# Designing a Minibinder for a RidA Family Protein

The target was a RidA family protein from Tissierellia bacterium.

Target sequence: MKFHKIEGAKPSVGHYSTAVESNNMLFVSGQVPVNQMTGEIVEGDFKVQFLQVLNNLRNVLNSSGLDLENVVKMNVYITDSTKWTEANGIYKEFFGDHKPARTILPVPPLHKGYLVEVDAVAEYK

Starting binder sequence: DLIELIKTNKSIKFKFEDDDGNKWLVQVFPTDGGLLIFINALNTPGPGQSYQIKIDLEKLSLEKILKIVMKLMYEAYPDKKFKLLSKKIN

Here is the predicted structure of the unmutated complex.
Amino acid sequence: MKFHKIEGAKPSVGHYSTAVESNNMLFVSGQVPVNQMTGEIVEGDFKVQFLQVLNNLRNVLNSSGLDLENVVKMNVYITDSTKWTEANGIYKEFFGDHKPARTILPVPPLHKGYLVEVDAVAEYK
Amino acid sequence: DLIELIKTNKSIKFKFEDDDGNKWLVQVFPTDGGLLIFINALNTPGPGQSYQIKIDLEKLSLEKILKIVMKLMYEAYPDKKFKLLSKKIN
Repeated sequence: MKFHKIEGAKPSVGHYSTAVESNNMLFVSGQVPVNQMTGEIVEGDFKVQFLQVLNNLRNVLNSSGLDLENVVKMNVYITDSTKWTEANGIYKEFFGDHKPARTILPVPPLHKGYLVEVDAVAEYK
Repeated sequence: DLIELIKTNKSIKFKFEDDDGNKWLVQVFPTDGGLLIFINALNTPGPGQSYQIKIDLEKLSLEKILKIVMKLMYEAYPDKKFKLLSKKIN
């Protein structure tokens, strides 16, 4: 079992790892719409926040020797269920032809007013 | 051009190689009132760089966007040399 982090990113203050590697799988903790260098929430609407969250996920994967094509499961948490179609379009731009198992789930308000959060499971080749 | 990218959630992608042979992906999303730019080293440890640039989209071209991207890359990684491999609109 290996515990992953992004070297040079702002450290987490919570009791969790950025990602955990076990049994040839990488379990990625919730990614939120913050700048990974500063820890500050990005300014903008749902589109800006979701783009930032997906890019933050890509950086965790890249730091662990993986990329978006290694993702087998995506969970997408949104605070406004009317954003499903917009989320799907943005999601497609990042994943292209790769189609992981996916849940988009409307949730109550997220920590610090984040509009979106994702977690993921990826697989090593 | 750029307004259509906003409507379709598409991005402009630049791929680079640095002088150590590492590959880089830069993705540019036109947004309302500007650009959202991600600079990512592929398969290399480290945080990604993200920039929100307020700029009039009507005065931009693909070549001006590339100049902005190159400026940001050399400001963030001043000791590296970058060679553009491709530019694509998805």

All structures and binding outcomes described here were predicted by computation, not measured.

## N9Q+L36F

The binder's loop residue Asn9 lay against target Gly89 and Ile90, and its strand residue Leu36 against target Val48 and Leu51. Versus the starting design, N9Q+L36F was probably an equally good binder. Both new side chains kept these contacts, while Gln9 added a hydrogen bond to target Lys47 and Phe36 reached target Gln52. Loss of the binder's Ile6 backbone bond to Lys47 may have offset the gains. The starting sequence remained the working design.

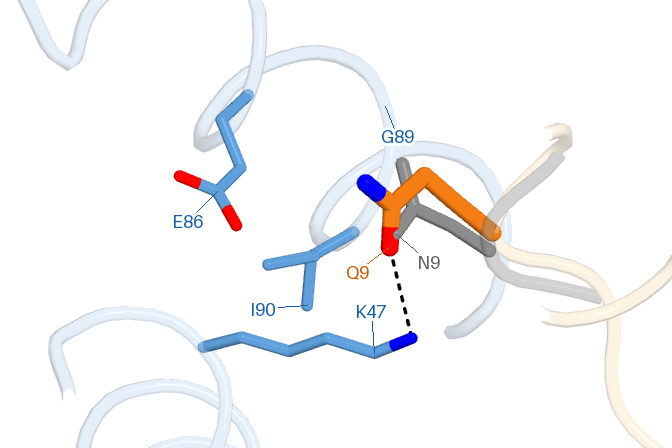
N9Q beside target Lys47, Glu86, Gly89 and Ile90, with the old side chain gray, the new one orange and target residues blue. Only one of the repeated predictions is pictured each time, with dashes for its possible hydrogen bonds; the description keeps to bonds found in a majority of the models.

## F38Y+G46N

Binder Phe38, on the third strand, rested on target Leu51, Gln52, Asn55 and Phe94, and loop residue Gly46 made a backbone hydrogen bond to target Ser63. According to the structural model, F38Y+G46N decreased binding. Tyr38 lost Phe94, and Asn46 had no lasting contact. A hydroxyl may be poorly accommodated in this partly nonpolar site, although the two substitutions were not separated.

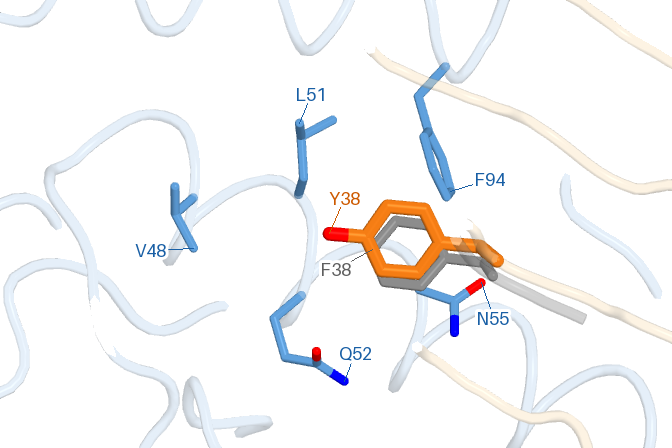
F38Y with target Val48, Leu51, Gln52, Asn55 and Phe94.

## S11M+F38V

Binder Ser11, in a loop, hydrogen-bonded to target Glu93 through both backbone and side chain, while Phe38 covered the patch around target Leu51. After S11M+F38V, the predicted affinity was much lower, and the binder could not be placed reliably. Methionine has no hydroxyl to offer a carboxylate and valine fills far less space than phenylalanine, so either could have been responsible.

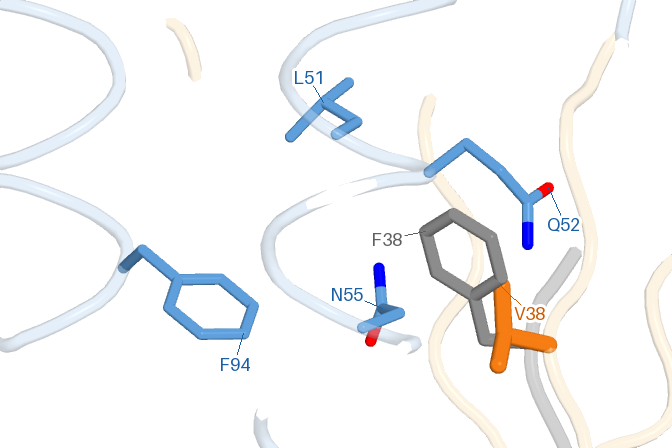
F38V with target Leu51, Gln52, Asn55 and Phe94.

## T31I+T44A

Binder Thr31, on the second strand, only grazed target Val48, as loop residue Thr44 did target Asn62 and Ser63. Versus the working design, T31I+T44A was probably the stronger binder. Ile31 settled against Val48, whereas Ala44 made no persistent contact. Isoleucine keeps the branching that suits a strand while replacing a hydroxyl with hydrocarbon, a plausible advantage beside valine, though the gain belonged to the pair. This became the working design.

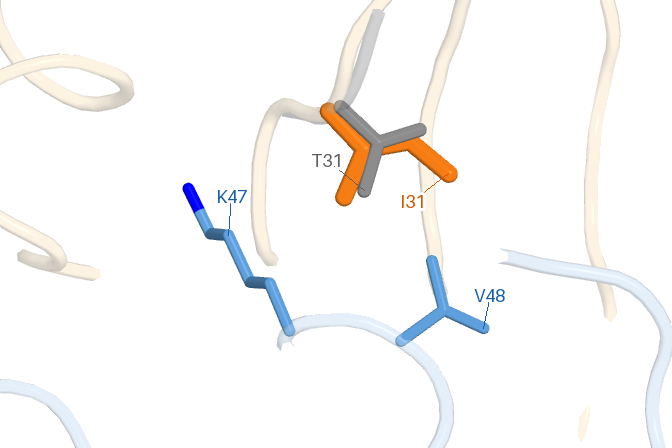
T31I with target Lys47 and Val48.

## P30I+L42I

The binder's strand residue Pro30 brushed target Lys47, and its loop residue Leu42 brushed target Asn62 and Asp67. According to the structural model, P30I+L42I left binding essentially unaffected. The backbone of Ile30 bonded to Lys47 as that of binder Ile6 let go, apparently an even exchange, and Ile42 stayed marginal. Neither substitution was kept.

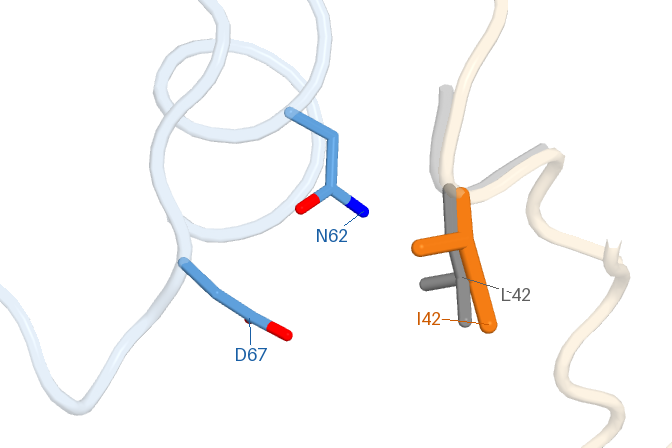
L42I with target Asn62 and Asp67.

## K10Q+A41R

Binder Lys10, in a loop, had slight contact with target Glu93, as did Ala41, on the third strand, with target Asn62. After K10Q+A41R, the predicted affinity was about the same. Both replacements remained at the fringe, which probably explains why their changes of charge mattered little. The working design stood.

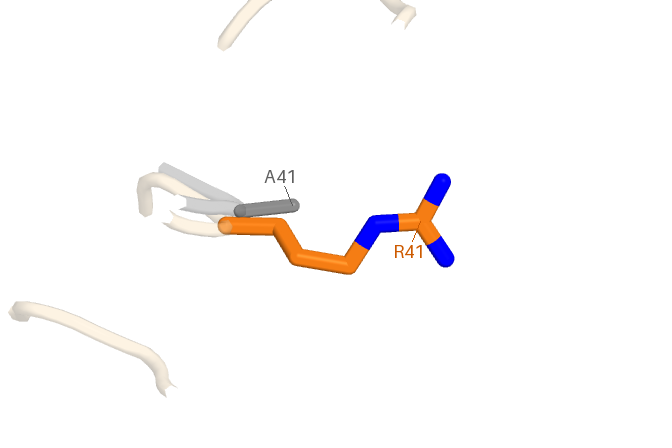
A41R, with no target residue near enough to be drawn.

## G46Q+S50D

The backbone of binder Gly46 now bonded to target Asn59, and Ser50, on the fourth strand, bonded to target Gln52. Versus the working design, G46Q+S50D was probably an equally good binder. Asp50 accepted hydrogen bonds from target Gln52 and Asn55, as suits a carboxylate among amides. Gln46 lost its hold, however, and binder Pro47 left target Ile6 and Gly8. These changes may have cancelled, and the pair was not adopted.

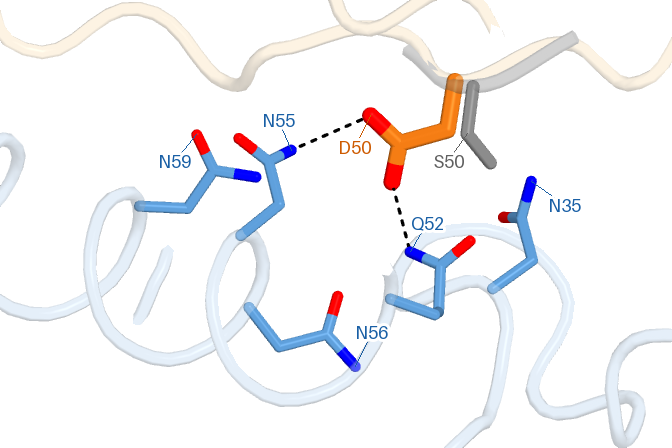
S50D with target Asn35, Gln52, Asn55, Asn56 and Asn59.

## N9D+Q52M

Binder Asn9 lay on target Gly89 and Ile90, and binder Gln52, on the fourth strand, bonded to the backbone of target Glu43. According to the structural model, N9D+Q52M decreased binding. Asp9 kept the packing, but Met52 merely skimmed target Glu43 and Val48. Methionine cannot reproduce the amide's hydrogen bond, and aspartate brought negative charge near target Glu86. Either could have contributed.

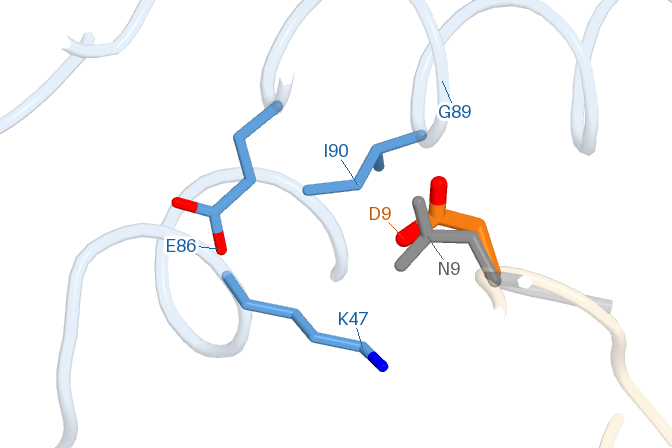
N9D with target Lys47, Glu86, Gly89 and Ile90.

## S11E+N90I

Binder Ser11 held target Glu93, whereas Asn90, the binder's last residue, had no regular contact. After S11E+N90I, the predicted affinity was lower. Glu11 lost the hydrogen bonds and set its own negative charge beside Glu93, which also parted from binder Phe29. With Ile90 still off the interface, replacement of a hydrogen-bond donor by a repelling group was the likelier cause.

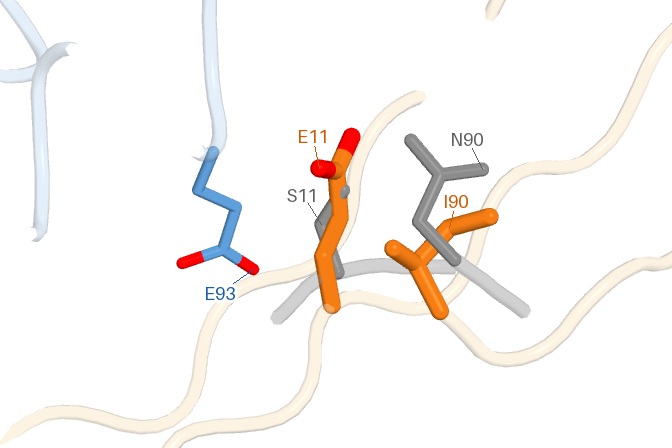
S11E+N90I, with target Glu93 drawn.

## S11Q+F38R

Binder Ser11 bonded to target Glu93, and Phe38 lay across target Leu51, Gln52 and Asn55. Versus the working design, S11Q+F38R was probably a far weaker binder, and no dependable bound arrangement emerged. Glutamine may be too long to mimic serine, and arginine would force a charge against leucine. As with S11M+F38V, the two effects could not be distinguished.

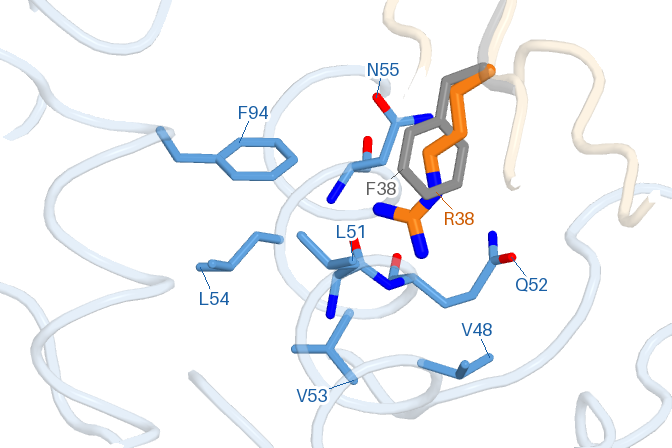
F38R, laid onto the earlier design's pose, with target Val48, Leu51, Gln52, Val53, Leu54, Asn55 and Phe94.

## G46A+Q49M

Binder Gly46 made its backbone bond to target Asn59, and Gln49, on the fourth strand, scarcely met target Met37. According to the structural model, G46A+Q49M increased binding. Met49 packed against Met37, and binder Phe38 and Asn40 gained contact with target Phe94 and Arg58, respectively. Ala46 had no lasting contact, and binder Pro47 left target Ile6 and Gly8. The fit between two flexible, nonpolar methionines was a likely benefit, although alanine may also have helped by restraining the loop. Both substitutions joined T31I+T44A in the working design.

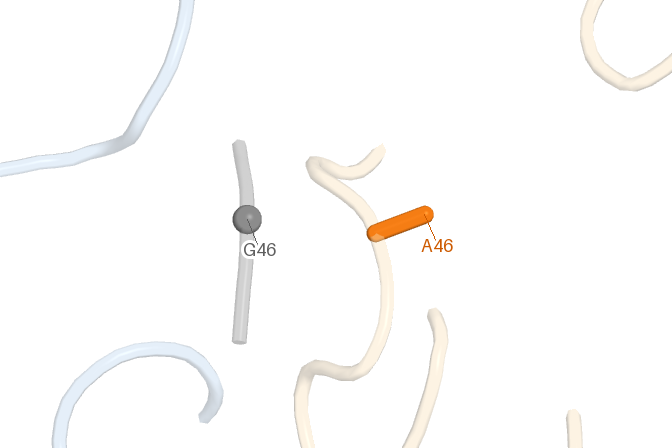
G46A, with the old binder laid onto the new pose and no target residue within drawing range.

## K13R+P30I

Binder Lys13, on the first strand, lay at the edge of target Glu93, and Pro30 at the edge of target Lys47. After K13R+P30I, the predicted affinity was about the same. Arg13 formed a salt bridge with Glu93 and bonded to its backbone, but also approached the like charge of target Arg58. Ile30 stayed peripheral, and binder Asn9 lost a bond to Lys47. Attraction and repulsion may have balanced, and neither substitution was retained.

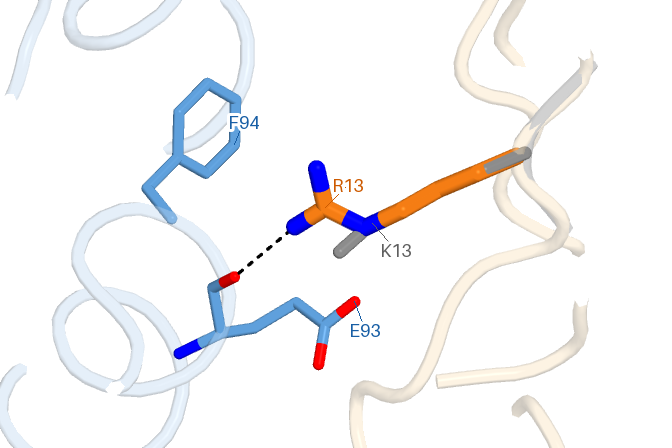
K13R with target Glu93 and Phe94.

## P30I+N43L

Binder Pro30 and loop residue Asn43 lightly touched target Lys47 and Asn62, respectively. Versus the working design, P30I+N43L was probably the weaker binder. The Ile30 backbone took over the Lys47 bond from binder Ile6, and Leu43 lay on target Gly65. Binder Asn40 and Gly48 lost their respective contacts with target Arg58 and Asn59. Because P30I had been tolerated in other pairs, suspicion fell on Leu43, which may have displaced its loop.

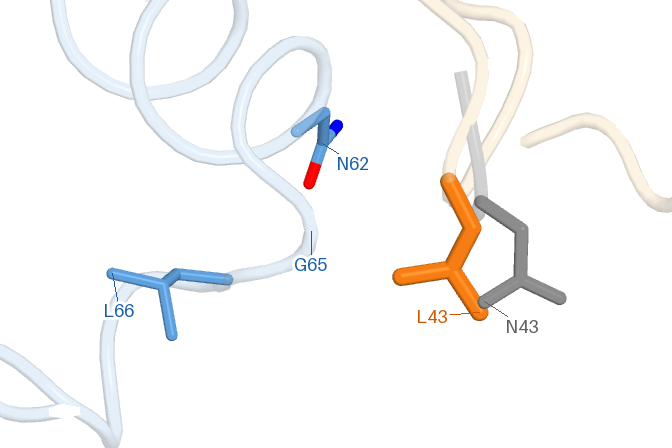
N43L with target Asn62, Gly65 and Leu66.

## Q27N+S50L

Binder Gln27, on the second strand, hydrogen-bonded to target Arg58, and Ser50 to target Gln52. According to the structural model, Q27N+S50L greatly decreased binding. The shorter Asn27 hardly reached Arg58, and Leu50 packed against target Val42 and Gln52 without a hydrogen bond. Target Glu93 gained a salt bridge with binder Lys10 but lost binder Ser11 and Phe29. The new contacts seemingly could not make up for the polar anchors that were removed.

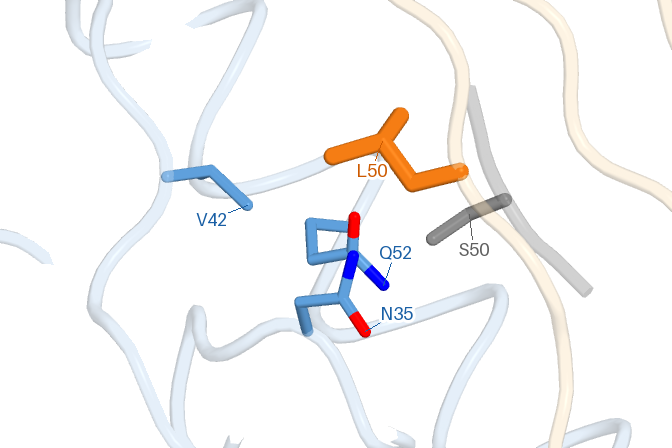
S50L with target Asn35, Val42 and Gln52.

## L5E+F29L

Binder Leu5, in the first helix, grazed target Lys47, while Phe29, on the second strand, spanned target Leu51, Glu93 and Phe94. After L5E+F29L, the predicted affinity was much lower. Leu29 reached only Leu51, Glu5 found no stable partner, and binder Ser11 released Glu93. Leucine probably could not replace the broad aromatic face, although a disturbance of the helix by glutamate was not excluded.

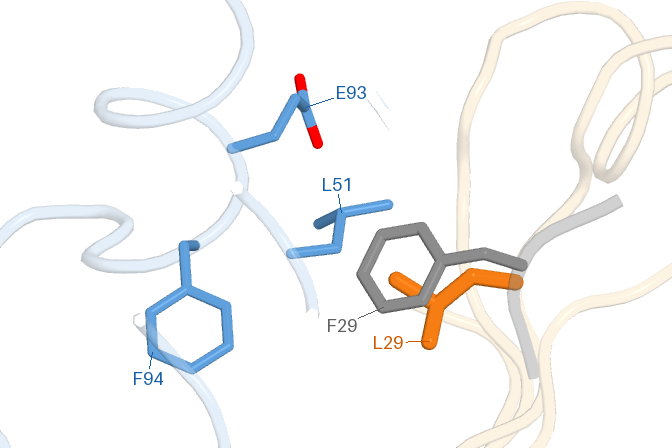
F29L with target Leu51, Glu93 and Phe94.

## K10R+A44N

Binder Lys10 remained marginal to target Glu93, and Ala44 by now rested on target Asn62 and Ser63. Versus the working design, K10R+A44N was probably an equally good binder. Arg10 and Asn44 reproduced those contacts, suggesting that both loop positions had some latitude. A new bond from binder Asn90 to Glu93 brought no evident benefit, and the pair was set aside.

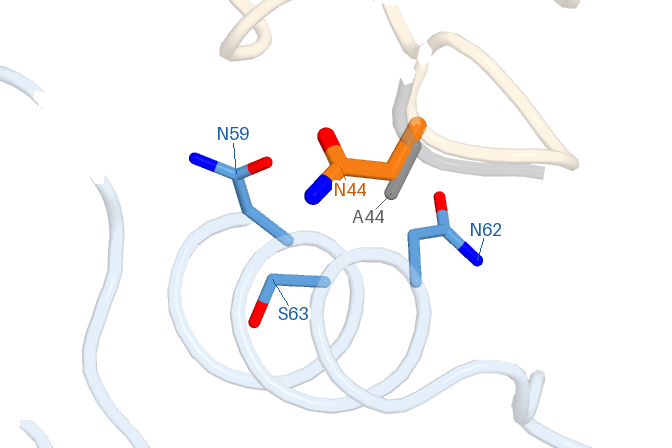
A44N with target Asn59, Asn62 and Ser63.

## N9K+L42M

Binder Asn9 bonded to target Lys47 and lay on target Ile90, while Leu42 skirted target Asn62 and Asp67. According to the structural model, N9K+L42M decreased binding. Lys9 lost its contacts, whereas Met42 stayed as peripheral as leucine. Exchanging a neutral hydrogen-bond acceptor for a positive charge near Lys47 was the more plausible cause.

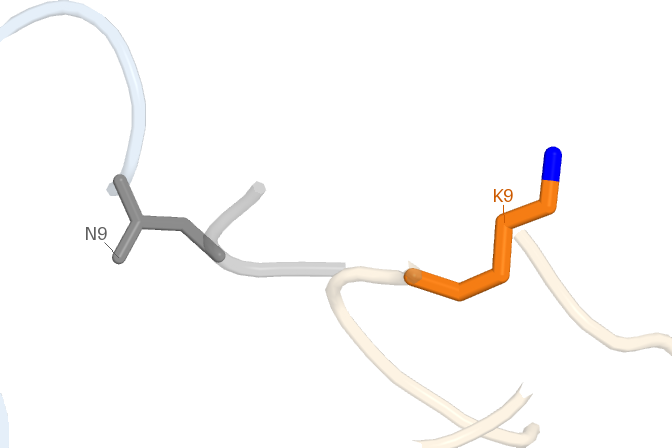
N9K, with the old binder laid onto the new pose and no target residue close enough to show.

## A41S+L42E

Binder Ala41 and Leu42 both grazed target Asn62, and Leu42 also grazed target Asp67. After A41S+L42E, the predicted affinity was about the same. Ser41 and Glu42 touched the same residues just as lightly. Even a negative charge was tolerated, presumably because it could stay in solvent, clear of Asp67. The working design was unchanged.

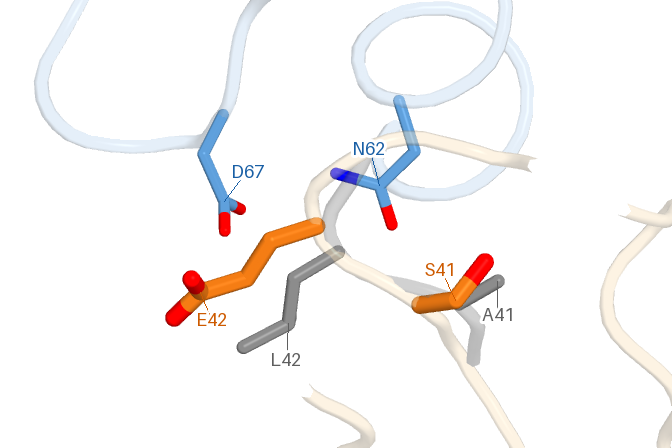
A41S+L42E with target Asn62 and Asp67.

## L36K+S50D

Binder Leu36 lay against target Leu51, and Ser50 bonded to target Gln52. Versus the working design, L36K+S50D was probably the weaker binder. Lys36 still touched Leu51, and both new side chains hydrogen-bonded to Gln52. Since S50D had been tolerated in an earlier pair, the likelier cost was placing lysine's charge beside a nonpolar surface, which an added hydrogen bond need not repay.

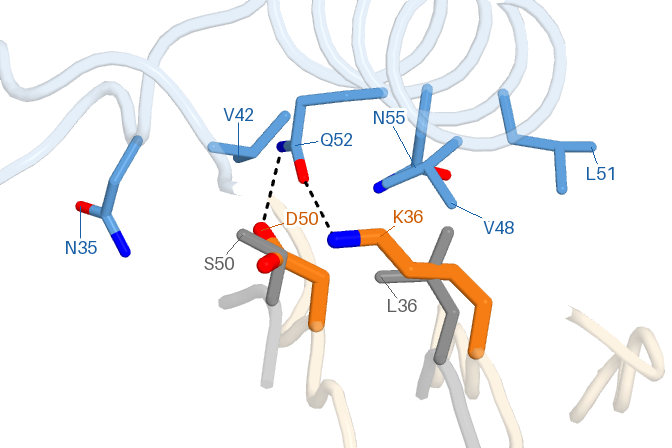
L36K+S50D with target Asn35, Val42, Val48, Leu51, Gln52 and Asn55.

## The resulting design

The best design carried T31I+T44A+G46A+Q49M. It was predicted to bind more strongly than the starting design, with a confidently modelled interface.

Final binder sequence: DLIELIKTNKSIKFKFEDDDGNKWLVQVFPIDGGLLIFINALNAPAPGMSYQIKIDLEKLSLEKILKIVMKLMYEAYPDKKFKLLSKKIN

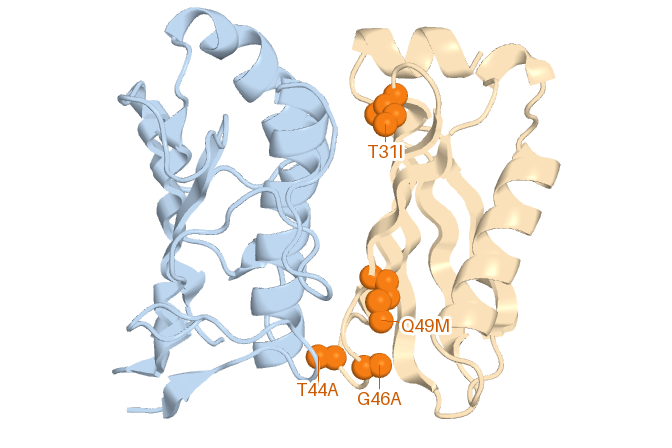
The final complex, with the target pale blue, the binder pale orange and side chains that differ from the start as orange spheres.

## What the target wants from a binder

The predictions favored a nonpolar sheet face laid over the target's helices. Binder Phe29 and Phe38 covered target Leu51 and Phe94, supported by an uncharged, hydrophobic residue at position 36. Binder Ile31 and Met49 extended the packing to target Val48 and Met37, and each arrived in a favored pair, alongside Ala44 and Ala46, respectively.

Around this core, the predictions favored polar groups of suitable reach: binder Ser11 for target Glu93, Gln27 for target Arg58, a neutral amide at position 9 for target Lys47, serine or aspartate at 50 for target Gln52, and binder Gln52 for the backbone of target Glu43. Binder positions 10, 30, 41 and 42 accepted other side chains without predicted gain.

Because substitutions came in pairs, the warnings are inferences. The predictions argued against shrinking either phenylalanine, adding a hydroxyl or charge at binder position 38, placing charge at 9 or lysine at 36, setting an acid at 11 against target Glu93, putting leucine at 43, and trading established hydrogen bonds for nonpolar bulk.